Minibinder design against a clostridial cofactor biosynthesis domain

The target was a dinitrogenase iron-molybdenum cofactor biosynthesis domain-containing protein from Clostridia, or possibly one domain of it. The site mixed hydrophobic side chains, charged groups and exposed loop backbone. All structures and outcomes here were computed; none was measured.

Target sequence: MKIAVATDGKTLTSRVAGEFTQCTHLLIVDMETMAFEAFEHDRVRDEEGLALAQLVVRHDCEALITGRIEGEPFELLAAEQITRYYGAGYTAAEALDLMEKLQLEIICDYEGSPDHLHGLSCEGACEGVEH

Starting 93-residue binder: QLRKYSFKFKLFRGVMRLLKRLRRNGEITPKQRYIMVAEINKRIGEYDEKEDITKALLEFLREYGLSVEELEKFLELDEEEEEIFLKVVRKYQ

In silico complex, binder last:
């Protein structure tokens, strides 16, 4: 099983990036061995984070651990059935452990989404969405 | 040495595989899948004991009309884990 982690560094002790588009690296972690590859993120050429999200898809990742994620990268990962976990505030190693313990929140939507999940939130109905 | 996943995580991954198949077959919508994924993560994430985790899973399956028998096809449990799982299934069917 492969898990992607958006980070501010190239190792498992690096912090999870607070915003997906602003990460400096993407780690692709094999959860069976804890072996990983680190990919540098070209934030100048990939301002929207779409190329980075495509990299997650190409590696057949089951999930992505990141901070805030929105727009096209969110939509691509959702369409590919790749779970988004909120892991900001942790190192990559800590976030992976919490994910396995089911202690990370799942990112189900984002502010300004054109296809808002309309009450499909992880905590019940979204405030300001009619049911 | 290959890392062993926790019982909780094995059950969660089994549900994820089942939901992926159901979405592919058109039996659930993308929105329904997101609700179910978030709910199962929260419900079984609260427990540490295998029997409590399994009970929470069975309640989830019943609430969403999901088959225990279909889920079993996606579980990669060892002998001890499977014994506990099936014991609870028989008790709470």
């Amino acid at each position: 099983m492969k898990i992607a982690v958006a980070t501010d560094g190239k190792t498992l002790t690096s912090r999870v990036a607070g915003e997906f588009t602003q990460c400096t690296h993407l780690l692709i972690v094999d959860m069976e061995t804890m072996a990983f590859e680190a990919f540098e993120h070209d934030r100048v050429r990939d301002e929207e984070g779409l190329a980075l999200a495509q990299l997650v898809v190409r590696h057949d990742c089951e999930a992505l651990i990141t901070g805030r994620i929105e727009g096209e990268p969110f939509e691509l990962l959702a369409a590919e059935q790749i779970t988004r976990y909120y892991g900001a505030g942790y190192t990559a190693a800590e976030a992976l452990d919490l994910m396995e313990k089911l202690q990370l929140e799942i990112i189900c939507d984002y502010e300004g989404s054109p296809d808002h999940l309309h009450g499909l939130s992880c905590e019940g109905a979204c405030e300001g969405v009619e049911h | 040495q290959l890392r062993k996943y926790s019982f909780k995580f094995k059950l969660f991954r089994g549900v994820m595989r089942l939901l992926k198949r159901l979405r592919r077959n058109g039996e659930i919508t993308p929105k329904q899948r997101y609700i179910m994924v978030a709910e199962i993560n929260k419900r079984i994430g609260e427990y540490d004991e295998k029997e409590d985790i399994t009970k929470a899973l069975l309640e989830f399956l019943r609430e969403y009309g999901l088959s225990v028998e279909e889920l079993e096809k996606f579980l990669e449990l060892d002998e001890e884990e499977e014994e506990i799982f099936l014991k609870v299934v028989r008790k709470y069917q």

The binder's opening loop and first helix lay against target Met1, Glu32, Glu100 and Leu102, and its second helix against target Arg84, Ile106 and Leu120. Both helices reached target Gln81. Each round mutated the best binder so far, called the template. Below, mutated positions are always the binder's, and the residues they contact are the target's.

1. Tyrosine 5 was changed to threonine, lysine 20 to histidine and isoleucine 35 to lysine. Tyr5 had rested on target Met1, Met31 and Glu32, Lys20 on Gln81, and Ile35 on Leu120. The variant was predicted to bind far less tightly than the template and was discarded. His20 kept its contact, but Thr5 only grazed Glu100 and Lys35 only grazed Leu120. A charge may have suited the greasy surface opposite position 35 poorly, although no mutation was tested alone.

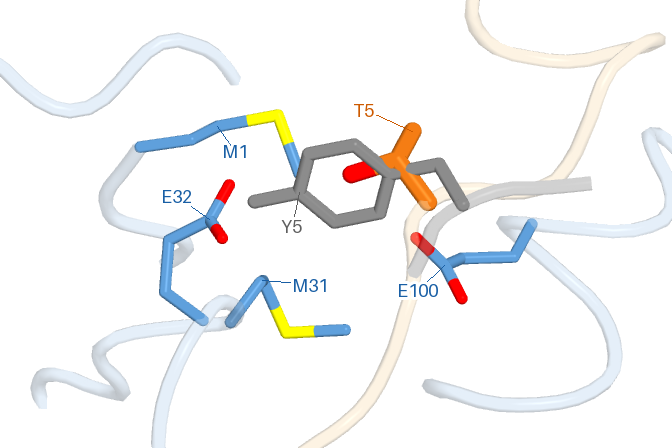
Tyrosine 5 to threonine near target Met1, Met31, Glu32 and Glu100, with the old side chain gray, the new one orange and target residues blue. The close-ups each come from a single predicted structure, whose polar contacts are dashed; only those that persist from model to model count as bonds in the text.

2. Phenylalanine 9 became histidine, lysine 31 glutamate and arginine 33 serine. Phe9 had covered target Met1, Glu100 and Leu102, Lys31 had touched Leu120, and Arg33 had hydrogen-bonded to Gln81. The computed effect was strongly affinity-reducing, so the template stayed. His9 bonded to the Glu100 backbone but left Leu102, Ser33 hardly reached Gln81, and Glu31 remained on Leu120. A polar ring on a hydrophobic patch and a short side chain at 33 were both plausible costs.

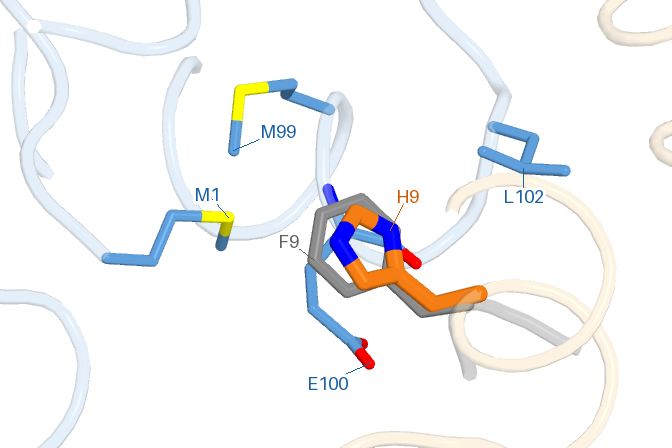
Phenylalanine 9 to histidine near target Met1, Met99, Glu100 and Leu102.

3. The mutations were isoleucine 35 to phenylalanine and valine 37 to leucine, both in the second helix. Ile35 had leaned on target Leu120, and Val37 had brushed Ile106. The pair was predicted to stabilize the complex and became the template. Phe35 settled on Cys108 and Ala125, while Leu37 only skimmed Thr83 and Ile106. The larger side chains may have filled the interface better, but their contributions could not be separated.

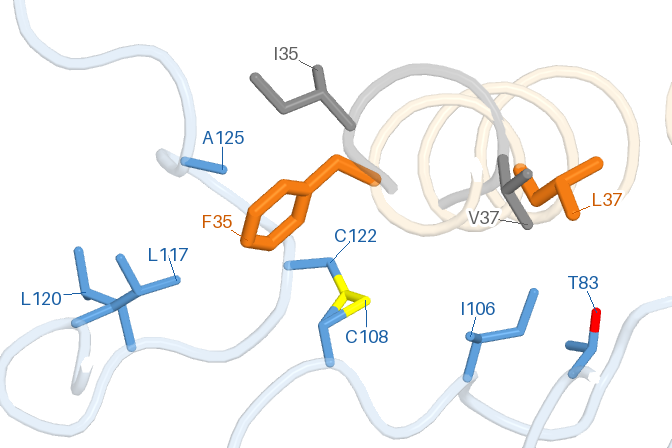
Isoleucine 35 to phenylalanine and valine 37 to leucine near target Thr83, Ile106, Cys108 and Ala125.

4. Phenylalanine 9 went to methionine and proline 30 to serine. Phe9 had sat on target Met1, Met99, Glu100 and Leu102, and Pro30 just reached Ala78. The prediction showed no real gain or loss, and the template stood. Met9 kept the same partners, and Ser30 bonded to the Ala78 backbone. A flexible hydrophobic chain could apparently replace the ring.

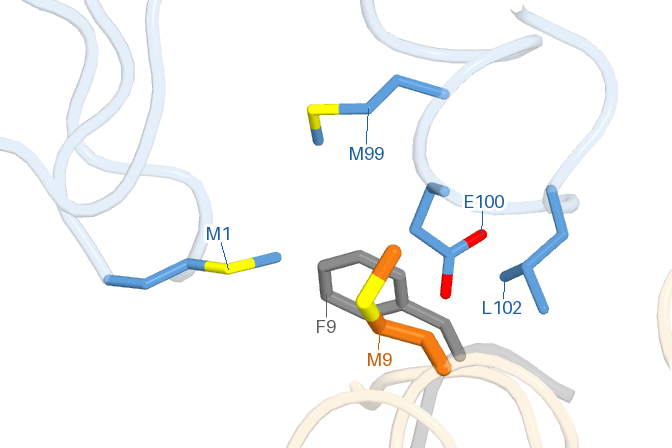
Phenylalanine 9 to methionine near target Met1, Met99 and Leu102.

5. In the first helix, lysine 8 became glutamate, arginine 17 histidine and leucine 19 valine. Lys8 had lain on target Leu102, Arg17 had paired with Glu62, and Leu19 had grazed Gln81. Predicted recognition was far poorer than in the template, which was retained. The binder shifted, Glu8 nearly lost Leu102, His17 lost the salt bridge, and Val19 still grazed Gln81. Removing positive charge from a helix facing target glutamates may have contributed.

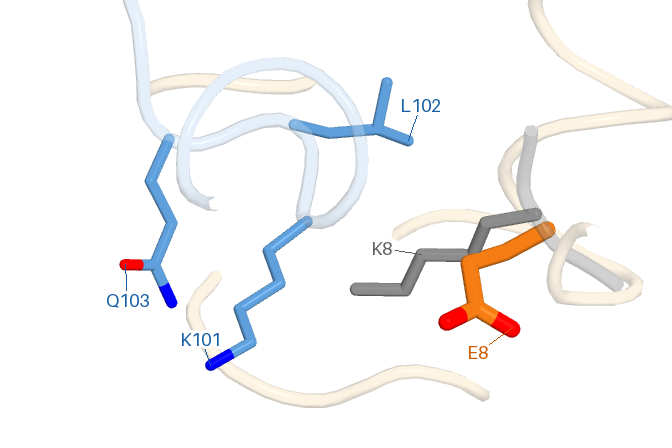
Lysine 8 to glutamate near target Lys101, Leu102 and Gln103.

6. Tyrosine 5 was changed to leucine, tyrosine 34 to aspartate and isoleucine 44 to methionine. Tyr5 had touched target Met31 and Glu32, Tyr34 had touched Phe74, Ala78 and Cys108, and Ile44 had touched Leu102. The variant was expected to bind more tightly and replaced the template. Asp34 formed a salt bridge with Arg84 and stayed against Cys108, while Leu5 kept Met31 and Met44 kept Leu102. The new charge pair was a likely contributor, though it was not isolated.

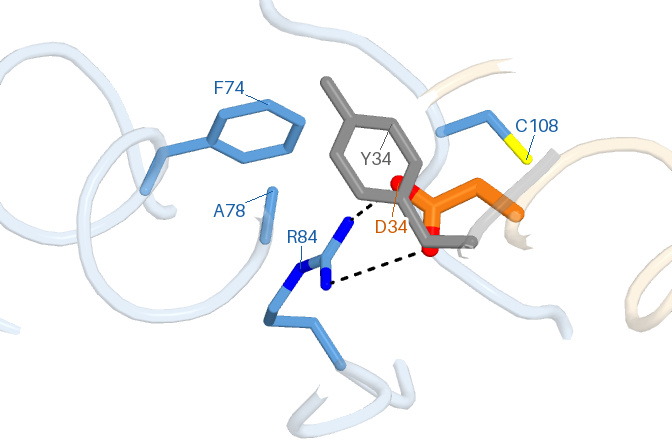
Tyrosine 34 to aspartate near target Phe74, Ala78, Arg84 and Cys108.

7. Phenylalanine 12 became methionine and lysine 20 arginine. Phe12 had packed against target Leu102, and Lys20 had made a backbone hydrogen bond with Gln81. The pair was classed as affinity-neutral in the prediction and was not kept. Met12 held Leu102, and Arg20 lay along Gln81 while bonding to the Glu80 backbone. Both substitutions probably preserved enough of the original chemistry.

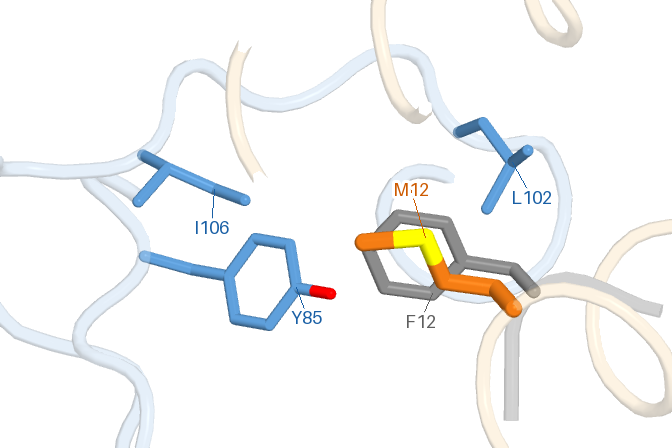
Phenylalanine 12 to methionine near target Tyr85, Leu102 and Ile106.

8. Arginine 17 went to threonine, arginine 23 to lysine and glutamate 39 to aspartate. Arg17 had paired with target Glu62, Arg23 had rested on Gln81, and Glu39 had bonded to His131. Modelled complex stability was essentially unchanged, as was the template. Thr17 and Asp39 made no lasting contact, while Lys23 added a bond to the Ala79 backbone. The lost interactions seemed dispensable, so the Arg17 salt bridge alone probably did not explain round 5.

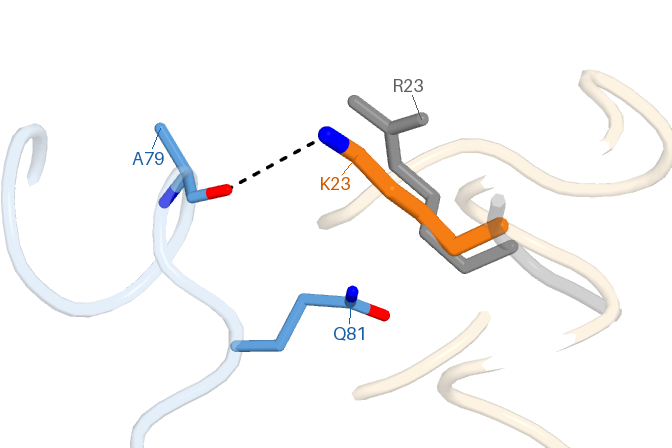
Arginine 23 to lysine near target Ala79 and Gln81.

9. The mutations were lysine 4 to arginine, leucine 5 to glycine and arginine 33 to phenylalanine. Lys4 had brushed target Glu100, Leu5 had touched Met31, and Arg33 had lain on Gln81 and bonded to its backbone. Predicted binding neither rose nor fell appreciably, so the template remained. Arg4 and Gly5 made little or no contact, and Phe33 covered Gln81 without the bond. Bulk at 33 may have mattered more than hydrogen bonding.

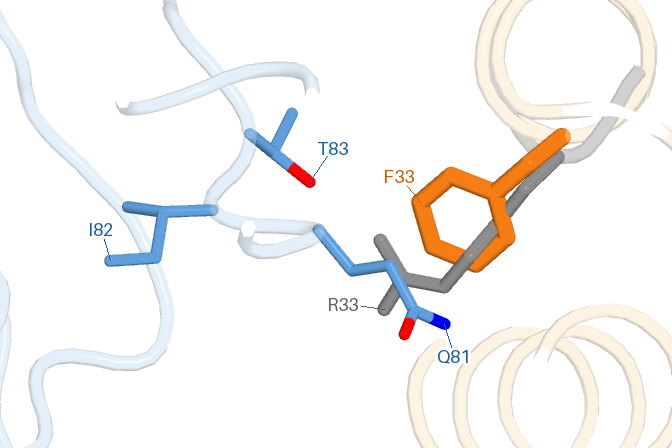
Arginine 33 to phenylalanine near target Gln81, Ile82 and Thr83.

10. Phenylalanine 35 became leucine, glutamate 39 aspartate and glycine 45 alanine. In this template Phe35 lay on target Cys126, Val129 and His131, Glu39 bonded to His131, and Gly45 bonded through its backbone to Gln103. Computed recognition about equalled that of the template, which stayed. Leu35 moved to Cys108, Asp39 lost contact, and Ala45 touched Leu102. New packing may have offset the losses.

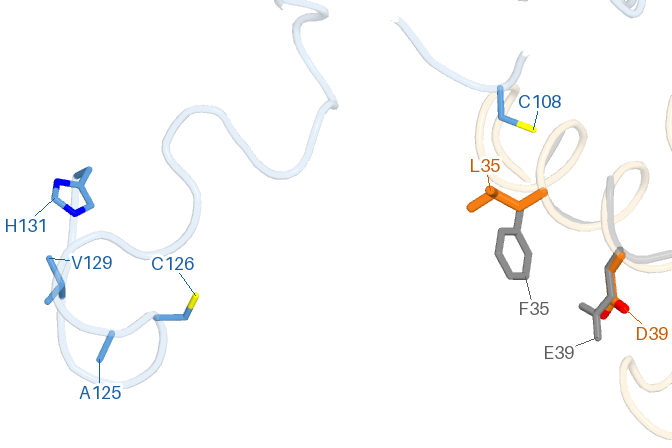
Phenylalanine 35 to leucine and glutamate 39 to aspartate near target Cys108, Val129 and His131.

11. Methionine 16 was changed to glutamate, aspartate 34 to arginine and isoleucine 40 to alanine. Met16 had touched target Met1 and Glu62, Asp34 had paired with Arg84, and Ile40 had no stable partner. The variant was predicted to bind less tightly and was dropped. Glu16 bonded to Thr83, Ala40 stayed clear, and Arg34 bonded to the Cys108 backbone but sat near Arg84. Repulsion between the arginines and lost packing at 16 may both have contributed.

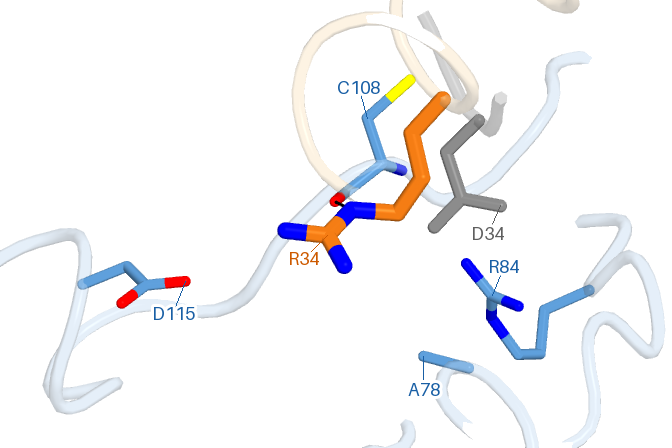
Aspartate 34 to arginine near target Arg84, Cys108 and Asp115.

12. Lysine 4 became glutamate, leucine 5 proline and aspartate 34 arginine. Lys4 had skimmed target Glu100, Leu5 had rested on Met31, and Asp34 had paired with Arg84. The set was classed as affinity-reducing in the model and was discarded. Glu4 lost contact, Pro5 only brushed Glu100, and Arg34 again approached Arg84. Besides the like charges, proline may have constrained the opening loop unfavorably.

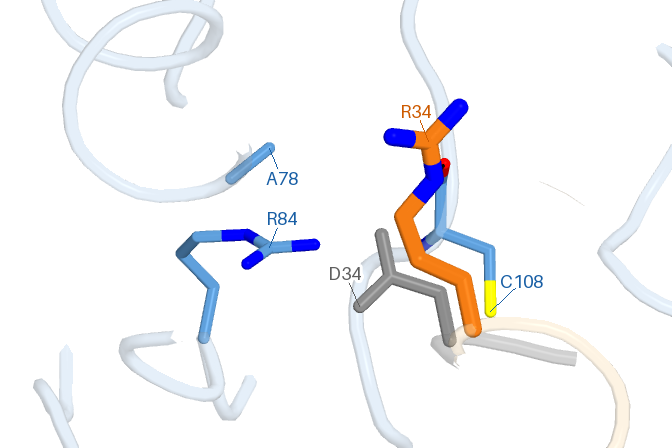
Aspartate 34 to arginine near target Ala78, Arg84 and Cys108.

13. Arginine 23 and lysine 31, which had touched target Gln81 and Ala125 respectively, both went to glutamate. The complex was predicted to be about as stable as before, and the template stood. Glu23 hydrogen-bonded to Gln81, and Glu31 lay on Leu117. These positions appeared to accept either charge, making Glu31 a less likely cause of the round 2 result.

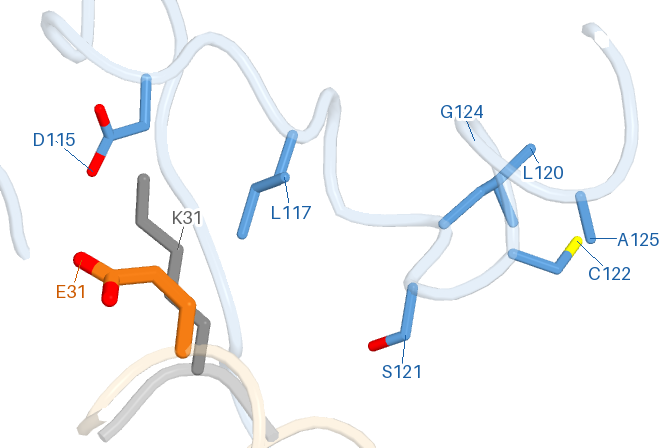
Lysine 31 to glutamate near target Asp115, Leu117 and Ala125.

14. The mutations were arginine 23 to lysine, phenylalanine 35 to asparagine and glutamate 39 to leucine. Arg23 had touched target Gln81, Phe35 had covered Cys126, Val129 and His131, and Glu39 had bonded to His131. With no real gain or loss predicted, the variant was set aside. Lys23 bonded to the Ala79 backbone, Asn35 made only glancing contacts, and Leu39 had no steady partner. The contacts did not explain why losing the ring cost so little.

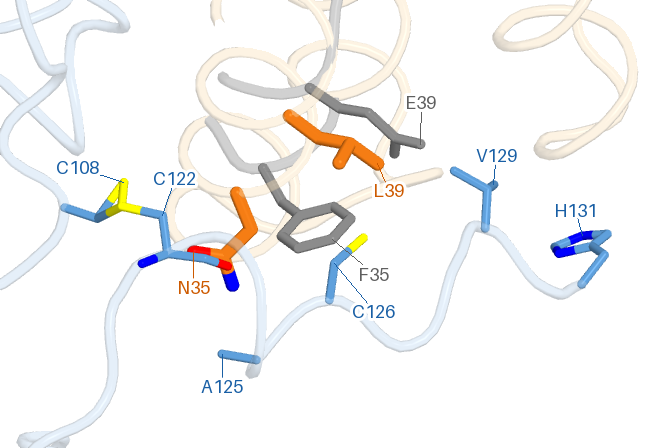
Phenylalanine 35 to asparagine and glutamate 39 to leucine near target Cys126, Val129 and His131.

15. Arginine 33 became valine, alanine 38 glutamate and asparagine 41 aspartate. Arg33 had engaged target Gln81, Ala38 had touched Ile106, and Asn41 had packed against Leu102 and Ile106 while bonding to the Leu104 backbone. Predicted recognition was poorer, so the template was retained. Val33 lost contact, Glu38 lay on Cys108, and Asp41 kept its packing without the bond. Carboxylates probably suited this hydrophobic stretch poorly, and aspartate lacks asparagine's hydrogen-bond donor.

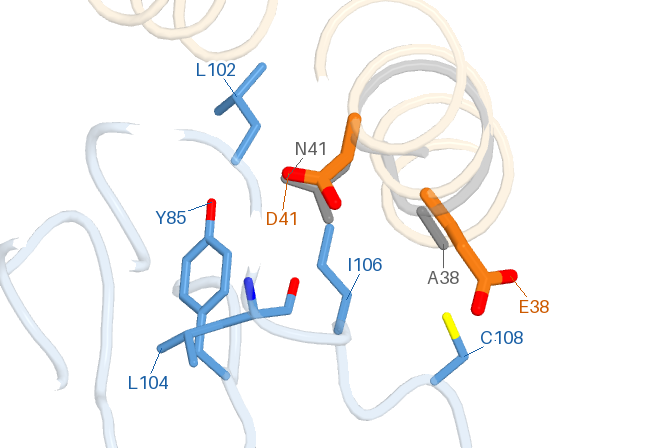
Asparagine 41 to aspartate and alanine 38 to glutamate near target Leu102, Leu104, Ile106 and Cys108.

16. Lysine 4 and proline 30 were changed to serine, and aspartate 34 to arginine. Lys4 had grazed target Glu100, Pro30 had grazed Ala78, and Asp34 had paired with Arg84. The variant was expected to bind about as well as the template, which stayed. The serines made little or no contact, and Arg34, still near Arg84, packed against Phe74. That packing may have offset the repulsion, which evidently was not always costly.

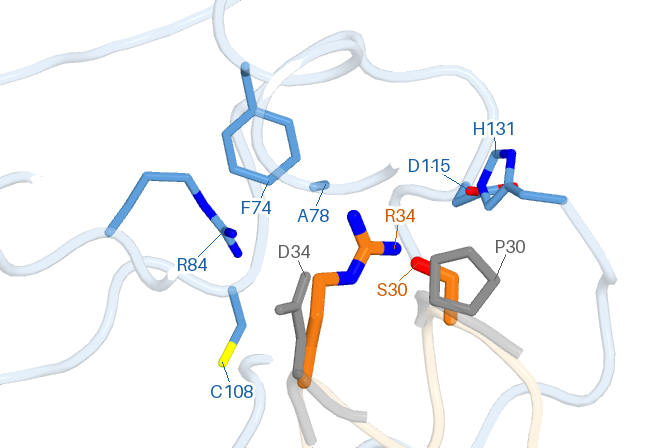
Aspartate 34 to arginine and proline 30 to serine near target Phe74, Ala78 and Arg84.

17. Phenylalanine 9 went to tryptophan and glutamate 39 to threonine. Phe9 had covered target Met1, Met99 and Glu100, and Glu39 had bonded to His131. The computed effect was affinity-neutral, and neither mutation was kept. Trp9 also reached Leu102, while Thr39 lost contact. The patch seemed to accept large hydrophobic side chains of several shapes.

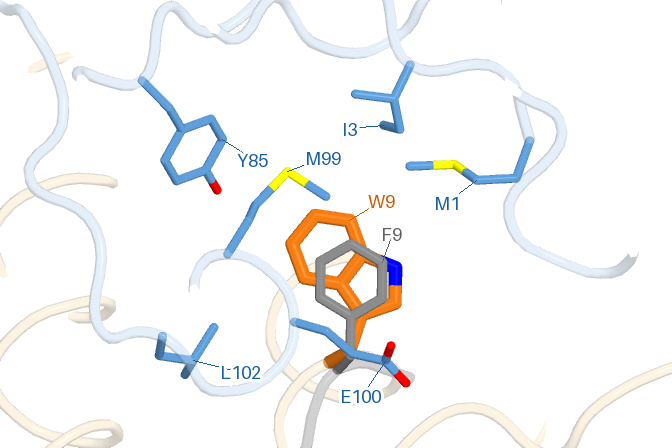
Phenylalanine 9 to tryptophan near target Met1, Met99, Glu100 and Leu102.

18. Leucine 5 became proline, aspartate 34 arginine and isoleucine 40 alanine. Leu5 had touched target Met31, Asp34 had paired with Arg84, and Ile40 had no stable partner. The set was predicted to destabilize the complex and was dropped. Pro5 only brushed Glu100, Ala40 stayed clear, and Arg34 bonded to the Cys108 backbone near Arg84. As in round 12, proline and like charges may have acted together.

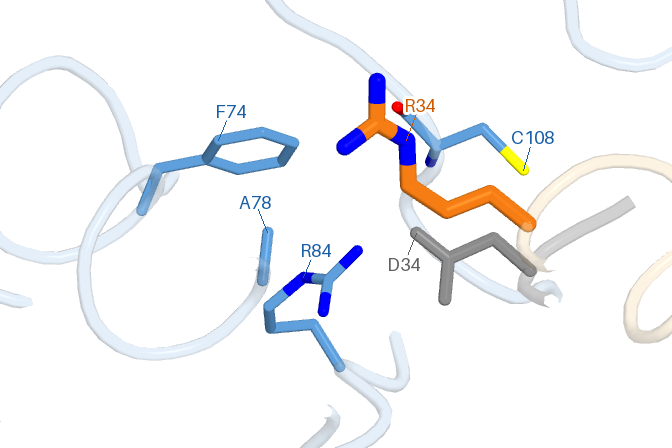
Aspartate 34 to arginine near target Phe74, Arg84 and Cys108.

The best design came from round 6 and carried Leu5, Asp34, Phe35, Leu37 and Met44. It was predicted to bind far better than the starting binder, with a confidently modelled interface.

Final binder: QLRKLSFKFKLFRGVMRLLKRLRRNGEITPKQRDFMLAEINKRMGEYDEKEDITKALLEFLREYGLSVEELEKFLELDEEEEEIFLKVVRKYQ

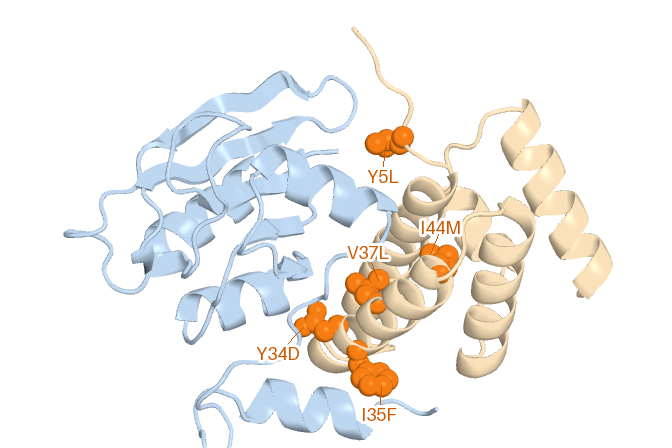
The whole final complex, with the target pale blue, the binder pale orange and side chains differing from the start as orange spheres.

The predictions favored hydrophobic cover of target Met1, Met99, Leu102 and Ile106. Binder position 9 accepted phenylalanine, methionine or tryptophan, position 12 phenylalanine or methionine, and Lys8, Ala38 and Met44 completed the cover. Binder Arg3 and Ser6 held target Glu100, and Asn41 bonded to the Leu104 backbone. The models also favored a large side chain at 33 against target Gln81, aspartate at 34 opposite Arg84, and an uncharged residue at 35. Binder positions 23, 31 and 39 were permissive.

Because mutations came in groups, the warnings were tentative. The predictions disfavored sets containing histidine at 9, lysine at 35, proline at 5, a short side chain at 33, or acids at 8, 16, 38 or 41, and most sets that placed arginine opposite target Arg84.